# A nanobody against TFB5, one side chain after another

The starting design is a 120-residue nanobody that sits across a set of strands on its target and reaches its CDR3 loop toward the neighbouring helices. The target is TFB5, a subunit of general transcription and DNA repair factor IIH, from Dothideomycetidae.

Target sequence: MPRAVAGVLVECDPSIKAILIKIDTEHNHDFIVEDIDDEHVLVKNMKQDELKRLLKEALKDTVKEPEEGSESD

Starting nanobody: EVQLVESGGGVVQPGGSLRLSCAASGFTFSSHDMYWYRQAAGIERELIAAITKSGSTYYVDSVKGRFTISRDNSENTMYLQMNSLRAEDTGLYYCATSFGKWPPPPDNYWGQGTLVTVSS

All structures and binding changes here come from a model's predictions, not from measurements. Residues are numbered sequentially along each chain, not by an antibody scheme.

In CDR1, the binder's Asp33 hydrogen-bonds to target His40, and its Tyr35 rests on target Leu9. In CDR2, Thr52 also meets target His40, Lys53 forms a salt bridge with target Glu11, and Tyr58 lies over target Glu34, Ile36 and Leu42.

In CDR3, Lys101 pairs with target Asp13 and Glu39. Binder Trp102 nestles among target Val10, Leu20, Leu51 and Lys52 while its backbone hydrogen-bonds to that of Glu11, and binder Pro103 meets target Ile16, Leu55 and Leu59.

Each round mutates the best design so far, called the reference, and is judged against it.

## The CDR2 and CDR3 loops

Would ordering Thr57→Ile + Pro104→Ser give me a better binder than I have now? Yes, a better one is predicted. Neither position touches the target steadily, before or after, although binder Ser56 now settles against target Asp37. The effect may be indirect, through loop shape, and neither mutation can be credited alone. Both are carried into the new reference.

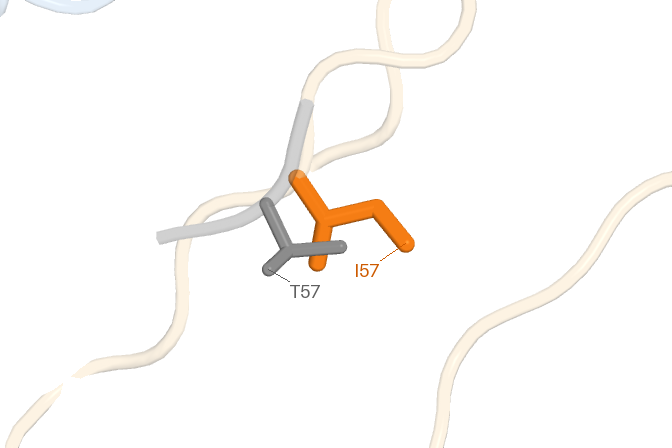
Thr57→Ile, with the old side chain gray and the new one orange; target residues, blue in close-ups, are too distant to appear here. Only one of the repeated predictions is pictured each time, with dashes for its possible hydrogen bonds; some don't hold up in repeat predictions, and the text doesn't count them.

Is Ser56→Arg likely to harm binding? Yes, it is predicted to be harmful. Serine hydrogen-bonds to target Asp37, whereas arginine still leans on that residue but bonds to the backbone of target Ile36. An opposite charge nearby does not guarantee a salt bridge, and the short hydroxyl probably suits this spacing better. The reference keeps serine.

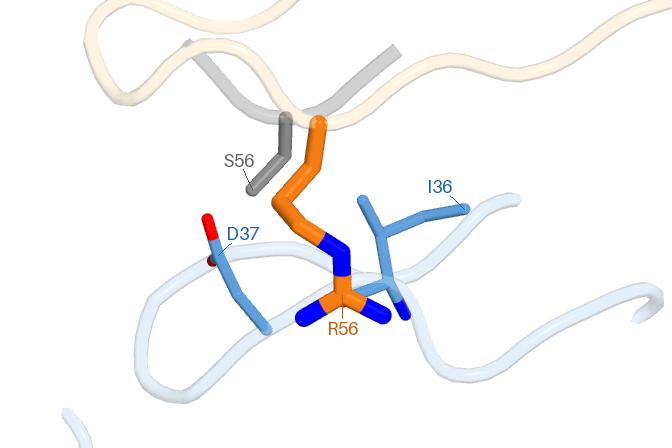
Ser56→Arg beside target Ile36 and Asp37.

With Trp102→Ile, does the binder become less sticky toward the target? Yes, less sticky, in the model. Isoleucine keeps the backbone bond to target Glu11 and the contacts with Val10 and Leu20, but trades target Gln48, Leu51 and Lys52 for Cys12 and Ile16. Tryptophan's broad ring seems to span from strand to helix in a way the smaller side chain cannot, and it stays.

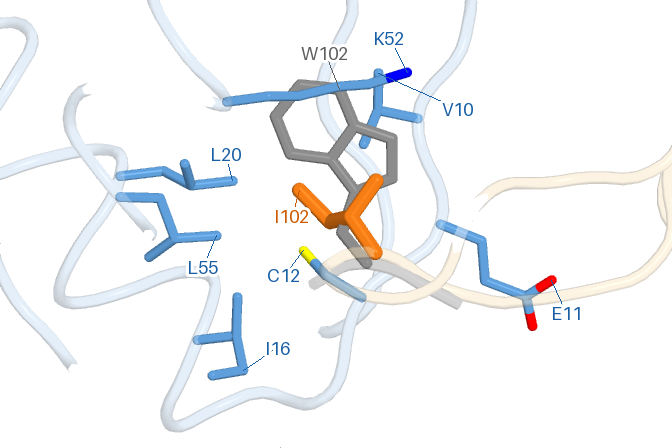
Trp102→Ile among target Val10, Glu11, Cys12, Ile16, Leu20, Lys52 and Leu55.

## CDR1 and the target's strands

How does Asp33→Gly alter the way the binder recognises the target? Predicted recognition worsens. Aspartate sits near the like charge of target Glu11, so removing it might look attractive. But glycine gives up both the hydrogen bond and the snug fit with target His40, and a new contact between binder Trp102 and target Leu55 apparently does not compensate. The mutation is dropped.

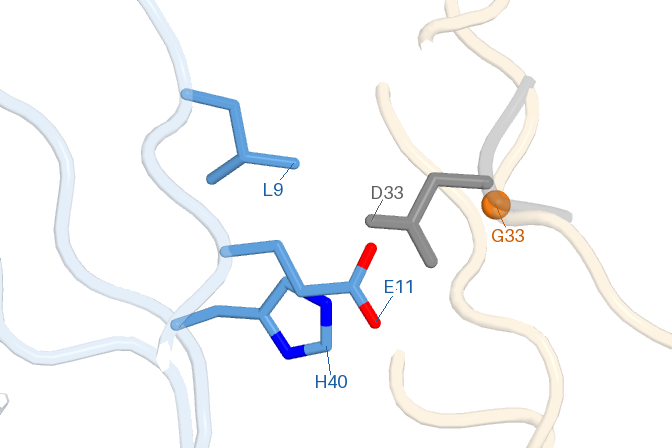
Asp33→Gly with target Leu9, Glu11 and His40.

What is the verdict on Tyr35→Phe: a help, a hindrance, or neither? A help, by the prediction. Both rings rest on target Leu9, so the contacts alone do not explain the difference. Plausibly, tyrosine's hydroxyl is costly to bury beside a greasy leucine, and phenylalanine offers the ring without that cost. Phe35 joins the reference.

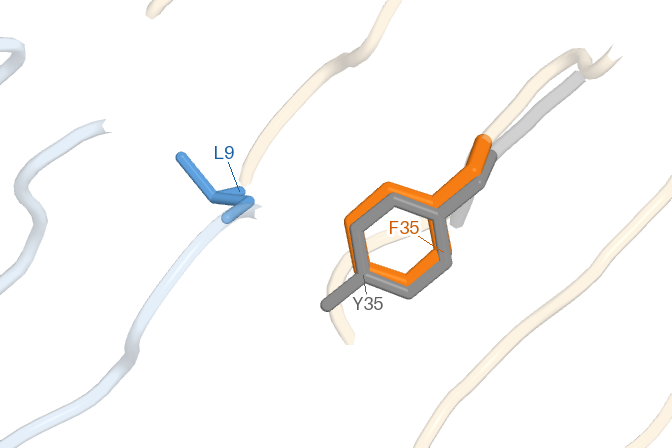
Tyr35→Phe next to target Leu9.

## CDR3 at the helices, CDR1 at the strands

Would Pro103→Phe be a gain or a loss for binding? A large predicted loss. In the reference, proline fits against target Ile16 and Leu59; with phenylalanine, the model cannot place the binder with confidence. Proline is compact and restrains the backbone, so a bulky replacement may both crowd the site and loosen the loop. Proline stays.

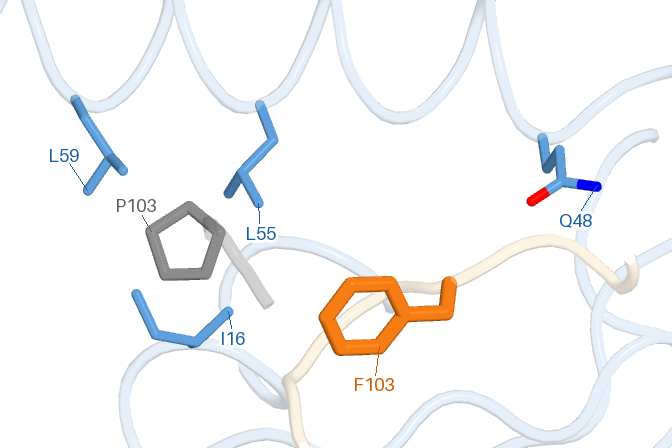
Pro103→Phe, laid onto the reference's pose, with target Ile16, Gln48, Leu55 and Leu59.

Would ordering Asp33→Ser get me a better binder? No, the prediction is a worse one. Serine preserves a hydrogen bond to target His40 and removes the charge near target Glu11, yet it loses aspartate's close fit against the histidine. Glycine loses that too, which suggests that a hydrogen bond alone is not enough here. The reference retains aspartate.

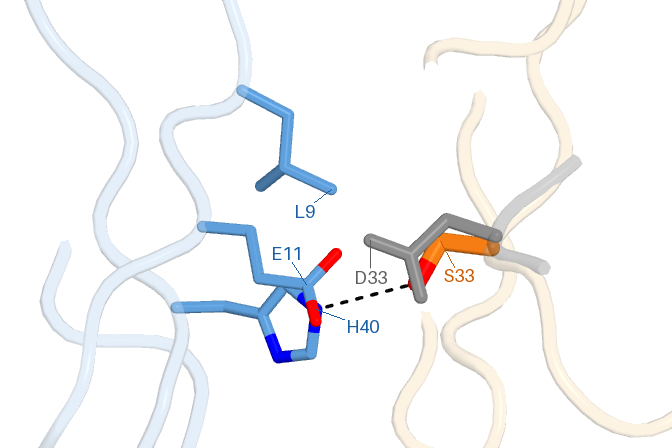
Asp33→Ser with target Leu9, Glu11 and His40.

Is Trp102→Glu + Pro103→Ile likely to be harmful? Yes, severely so in the prediction. The original pair covers a largely hydrophobic patch that includes target Val10, Ile16, Leu20, Leu51 and Leu59, and the variant has no reliable docked arrangement. Burying a charge there is probably costly, as losing the proline may be, but this round cannot separate the two. Neither is kept.

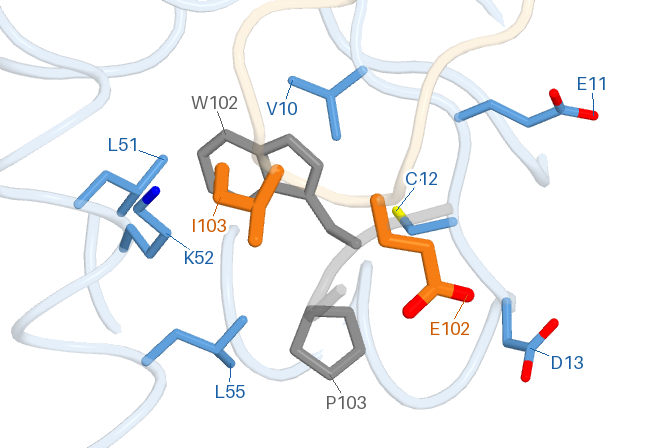
Trp102→Glu + Pro103→Ile near target Val10, Glu11, Cys12, Asp13, Leu51, Lys52 and Leu55.

## CDR2 along the strands

Does Ser56→Tyr + Tyr58→Ile make the binder less sticky? Yes, it is computed to be far less sticky. Binder position 56 leaves target Asp37 to hydrogen-bond with Glu34 and lean on Ile36, while position 58 keeps target Ile36 but swaps Leu42 for Leu9. Binder Ser54 also loses its bond to Asp37. Disrupting that polar cluster may matter, though either mutation could be responsible, and both are discarded.

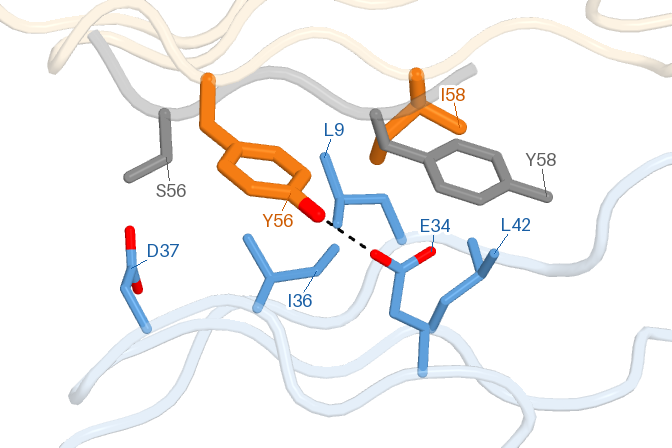
Ser56→Tyr + Tyr58→Ile with target Leu9, Glu34, Ile36, Asp37 and Leu42.

How does Tyr58→Asn change recognition of the target? Modelled recognition worsens sharply. Asparagine still touches target Ile36 and adds a hydrogen bond to Glu34, but it no longer reaches Leu42. A polar bond that must compete with water seems a poor exchange for an aromatic ring covering hydrophobic side chains. Tyrosine remains.

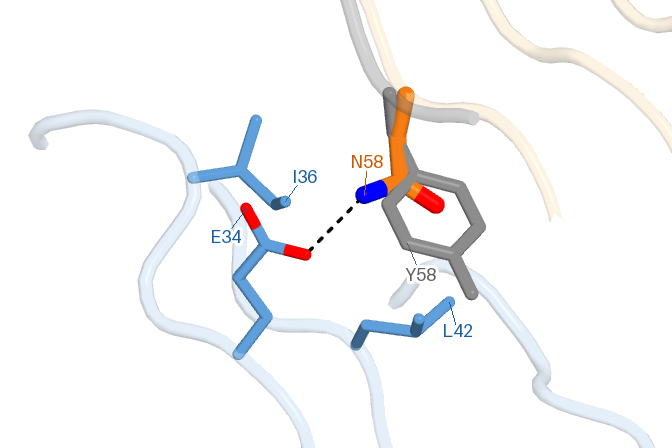
Tyr58→Asn beside target Glu34, Ile36 and Leu42.

## Along CDR3

Is Lys101→Arg a help, a hindrance, or neither? Neither, really: predicted binding is about the same. Arginine keeps lysine's salt bridges to target Asp13 and Glu39, adds another to Glu11, and hydrogen-bonds to the backbone of Cys12. The extra contacts bring no clear benefit, perhaps because lysine already supplies the charge this acidic patch needs. The reference is unchanged.

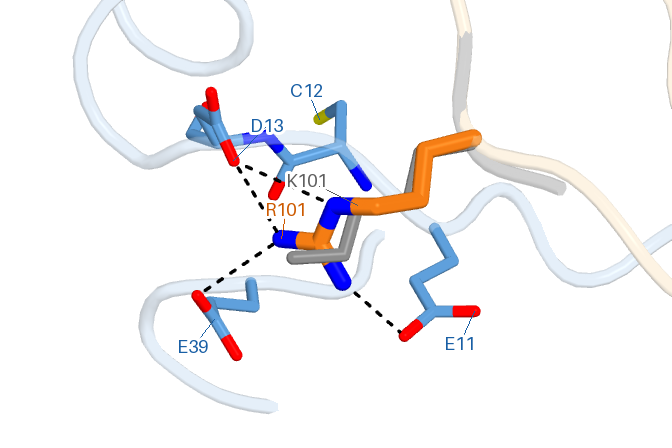
Lys101→Arg with target Glu11, Cys12, Asp13 and Glu39.

Would Pro103→Leu be a gain or a loss? A loss, and a large one, according to the model. Proline's fit against target Ile16 and Leu59 gives way to a complex too uncertain to read. Leucine is hydrophobic, like phenylalanine, so greasiness alone appears insufficient, and proline's shape or rigidity probably matters. It stays in place.

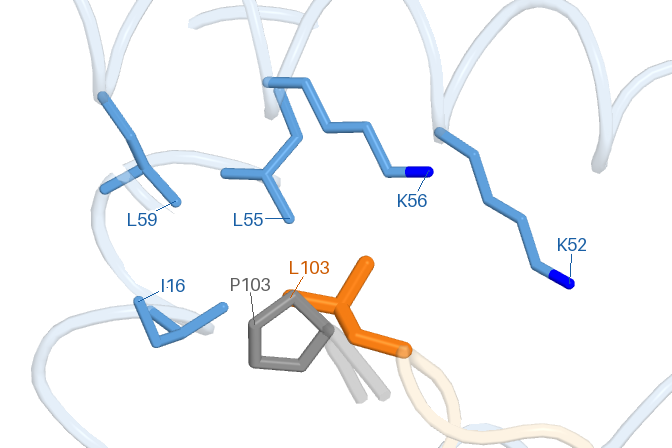
Pro103→Leu among target Ile16, Lys52, Leu55, Lys56 and Leu59.

If I ordered Asn108→Tyr, would I have a better binder? Yes, a better binder is expected. Asparagine makes no lasting contact with the target, while tyrosine just grazes target Val8 and Leu9. The ring may extend the hydrophobic edge of the interface, though so light a touch is only a partial explanation. Tyr108 enters the reference.

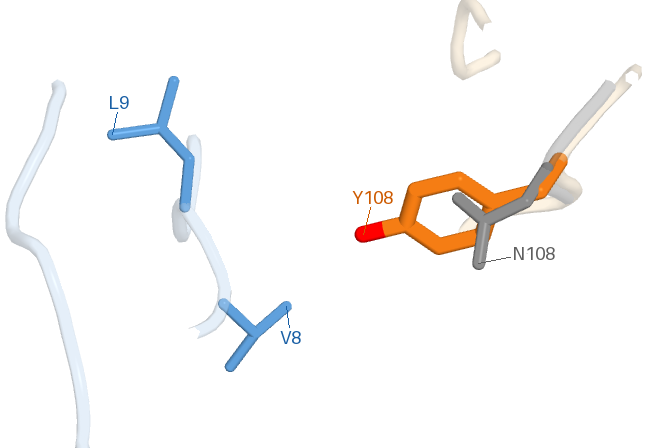
Asn108→Tyr near target Val8 and Leu9.

## Polar and hydrophobic patches under CDR2 and CDR3

Is Ser56→Ala + Lys101→Tyr likely to hurt binding? Yes, the predicted harm is large. Alanine stays against target Asp37 but has no hydroxyl to bond with it. Tyrosine touches target Glu11 and Cys12 and hydrogen-bonds to the former, yet forfeits the salt bridges to Asp13 and Glu39. Each mutation takes a partner away from acidic target residues, so both may contribute. Neither goes forward.

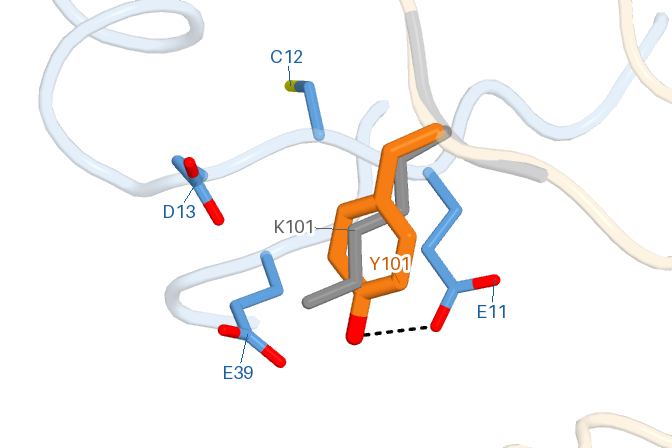
Lys101→Tyr with target Glu11, Cys12, Asp13 and Glu39.

With Thr52→Ile + Tyr58→Ile, does the binder lose stickiness? Yes, a great deal, as modelled. Both isoleucines reach target Leu9, but binder position 52 loses its hydrogen bond to target Asp37, and position 58 loses target Leu42. Binder Ser54 and Ser56 let go of Asp37 as well. New hydrophobic contact apparently cannot replace what is lost, though the blame cannot be divided. The reference stands.

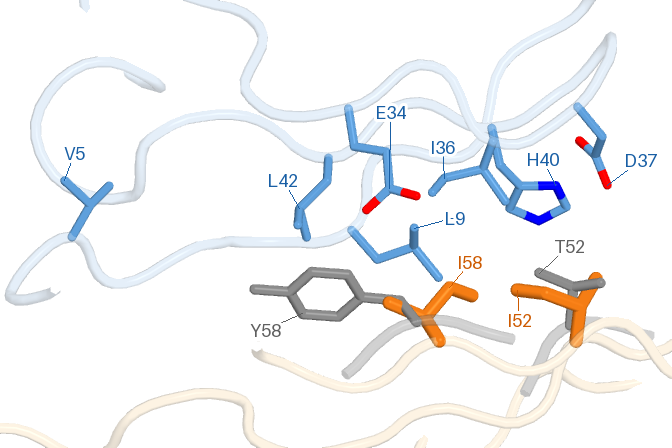
Thr52→Ile + Tyr58→Ile with target residues including Leu9, Ile36, Asp37, His40 and Leu42.

What does Ala50→Ile do to recognition? It becomes much worse in the prediction. Alanine only brushes target Leu9, whereas isoleucine presses against it. Binder Asp33 now meets that leucine too, but binder Tyr58 comes away from target Ile36. The added bulk may wedge the surfaces out of register, and alanine is retained.

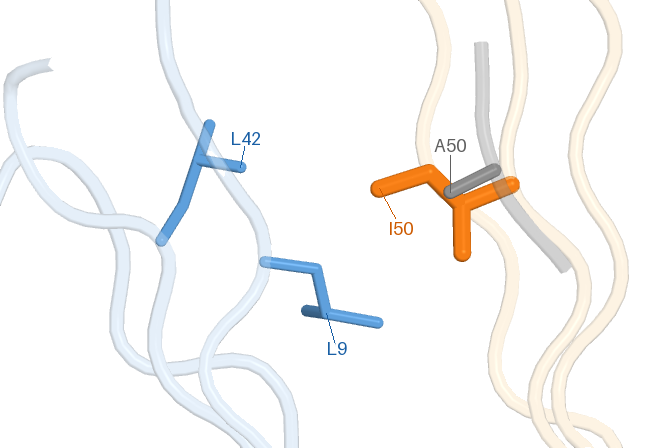
Ala50→Ile beside target Leu9 and Leu42.

What is the verdict on Ser56→Tyr + Trp102→Lys: help, hindrance, or neither? A major hindrance to predicted binding. The serine that bonds to target Asp37 and the tryptophan that spans the hydrophobic patch are both gone, and the model finds no convincing placement for the binder. Bulk at the first site and buried charge at the second are both plausible causes. Neither mutation is adopted.

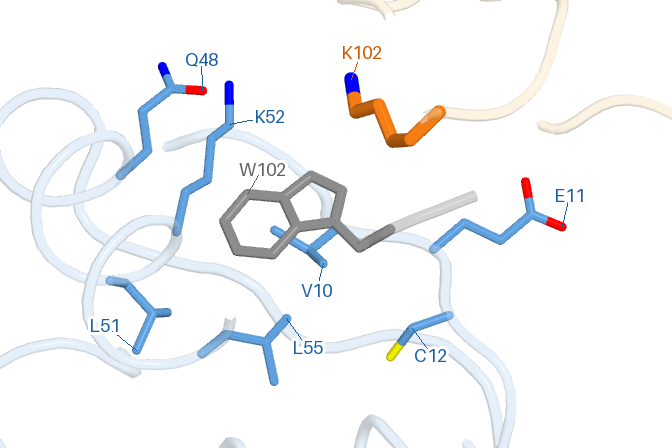
Trp102→Lys, laid onto the reference's pose, with target Val10, Glu11, Cys12, Gln48, Leu51, Lys52 and Leu55.

## The whole interface

The best design overall carries Tyr35→Phe + Thr57→Ile + Pro104→Ser + Asn108→Tyr. It is predicted to bind far better than the start, with moderate confidence in the modelled interface.

Its sequence: EVQLVESGGGVVQPGGSLRLSCAASGFTFSSHDMFWYRQAAGIERELIAAITKSGSIYYVDSVKGRFTISRDNSENTMYLQMNSLRAEDTGLYYCATSFGKWPSPPDYYWGQGTLVTVSS

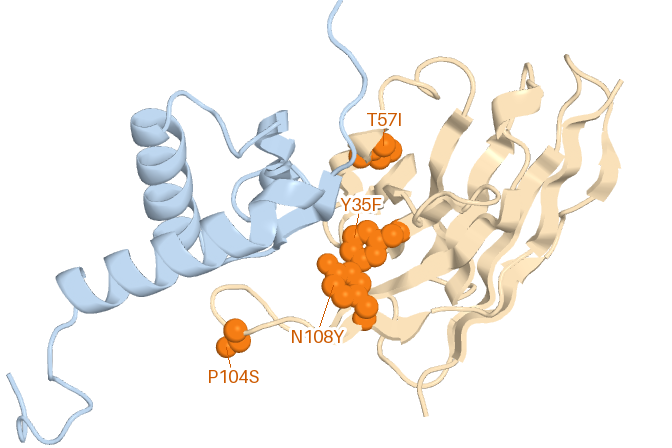
The final complex, with the target pale blue, the binder pale orange and the side chains that differ from the start as orange spheres.

The predictions favor a binder anchored by CDR3: a positive lysine or arginine at 101 for target Asp13 and Glu39, a broad tryptophan at 102 between strand and helices, and a compact proline at 103. In CDR2, they favor small hydroxyl side chains at 52, 54 and 56 around target Asp37, with an aromatic tyrosine at 58 over target Ile36 and Leu42. Binder position 33 does best as aspartate against target His40. Around target Leu9, the preferred binder residues are phenylalanine at 35, a small alanine at 50 and tyrosine at 108. Binder Ile57 and Ser104 are favored as a pair, without steady contacts of their own.

The changes to avoid, by these predictions, are added bulk at binder positions 50, 56 and 103, smaller side chains at 33, 58 and 102, and probably a charge at 102 or the loss of one at 101. On this surface, a new contact is seldom predicted to repay the loss of one that already fits.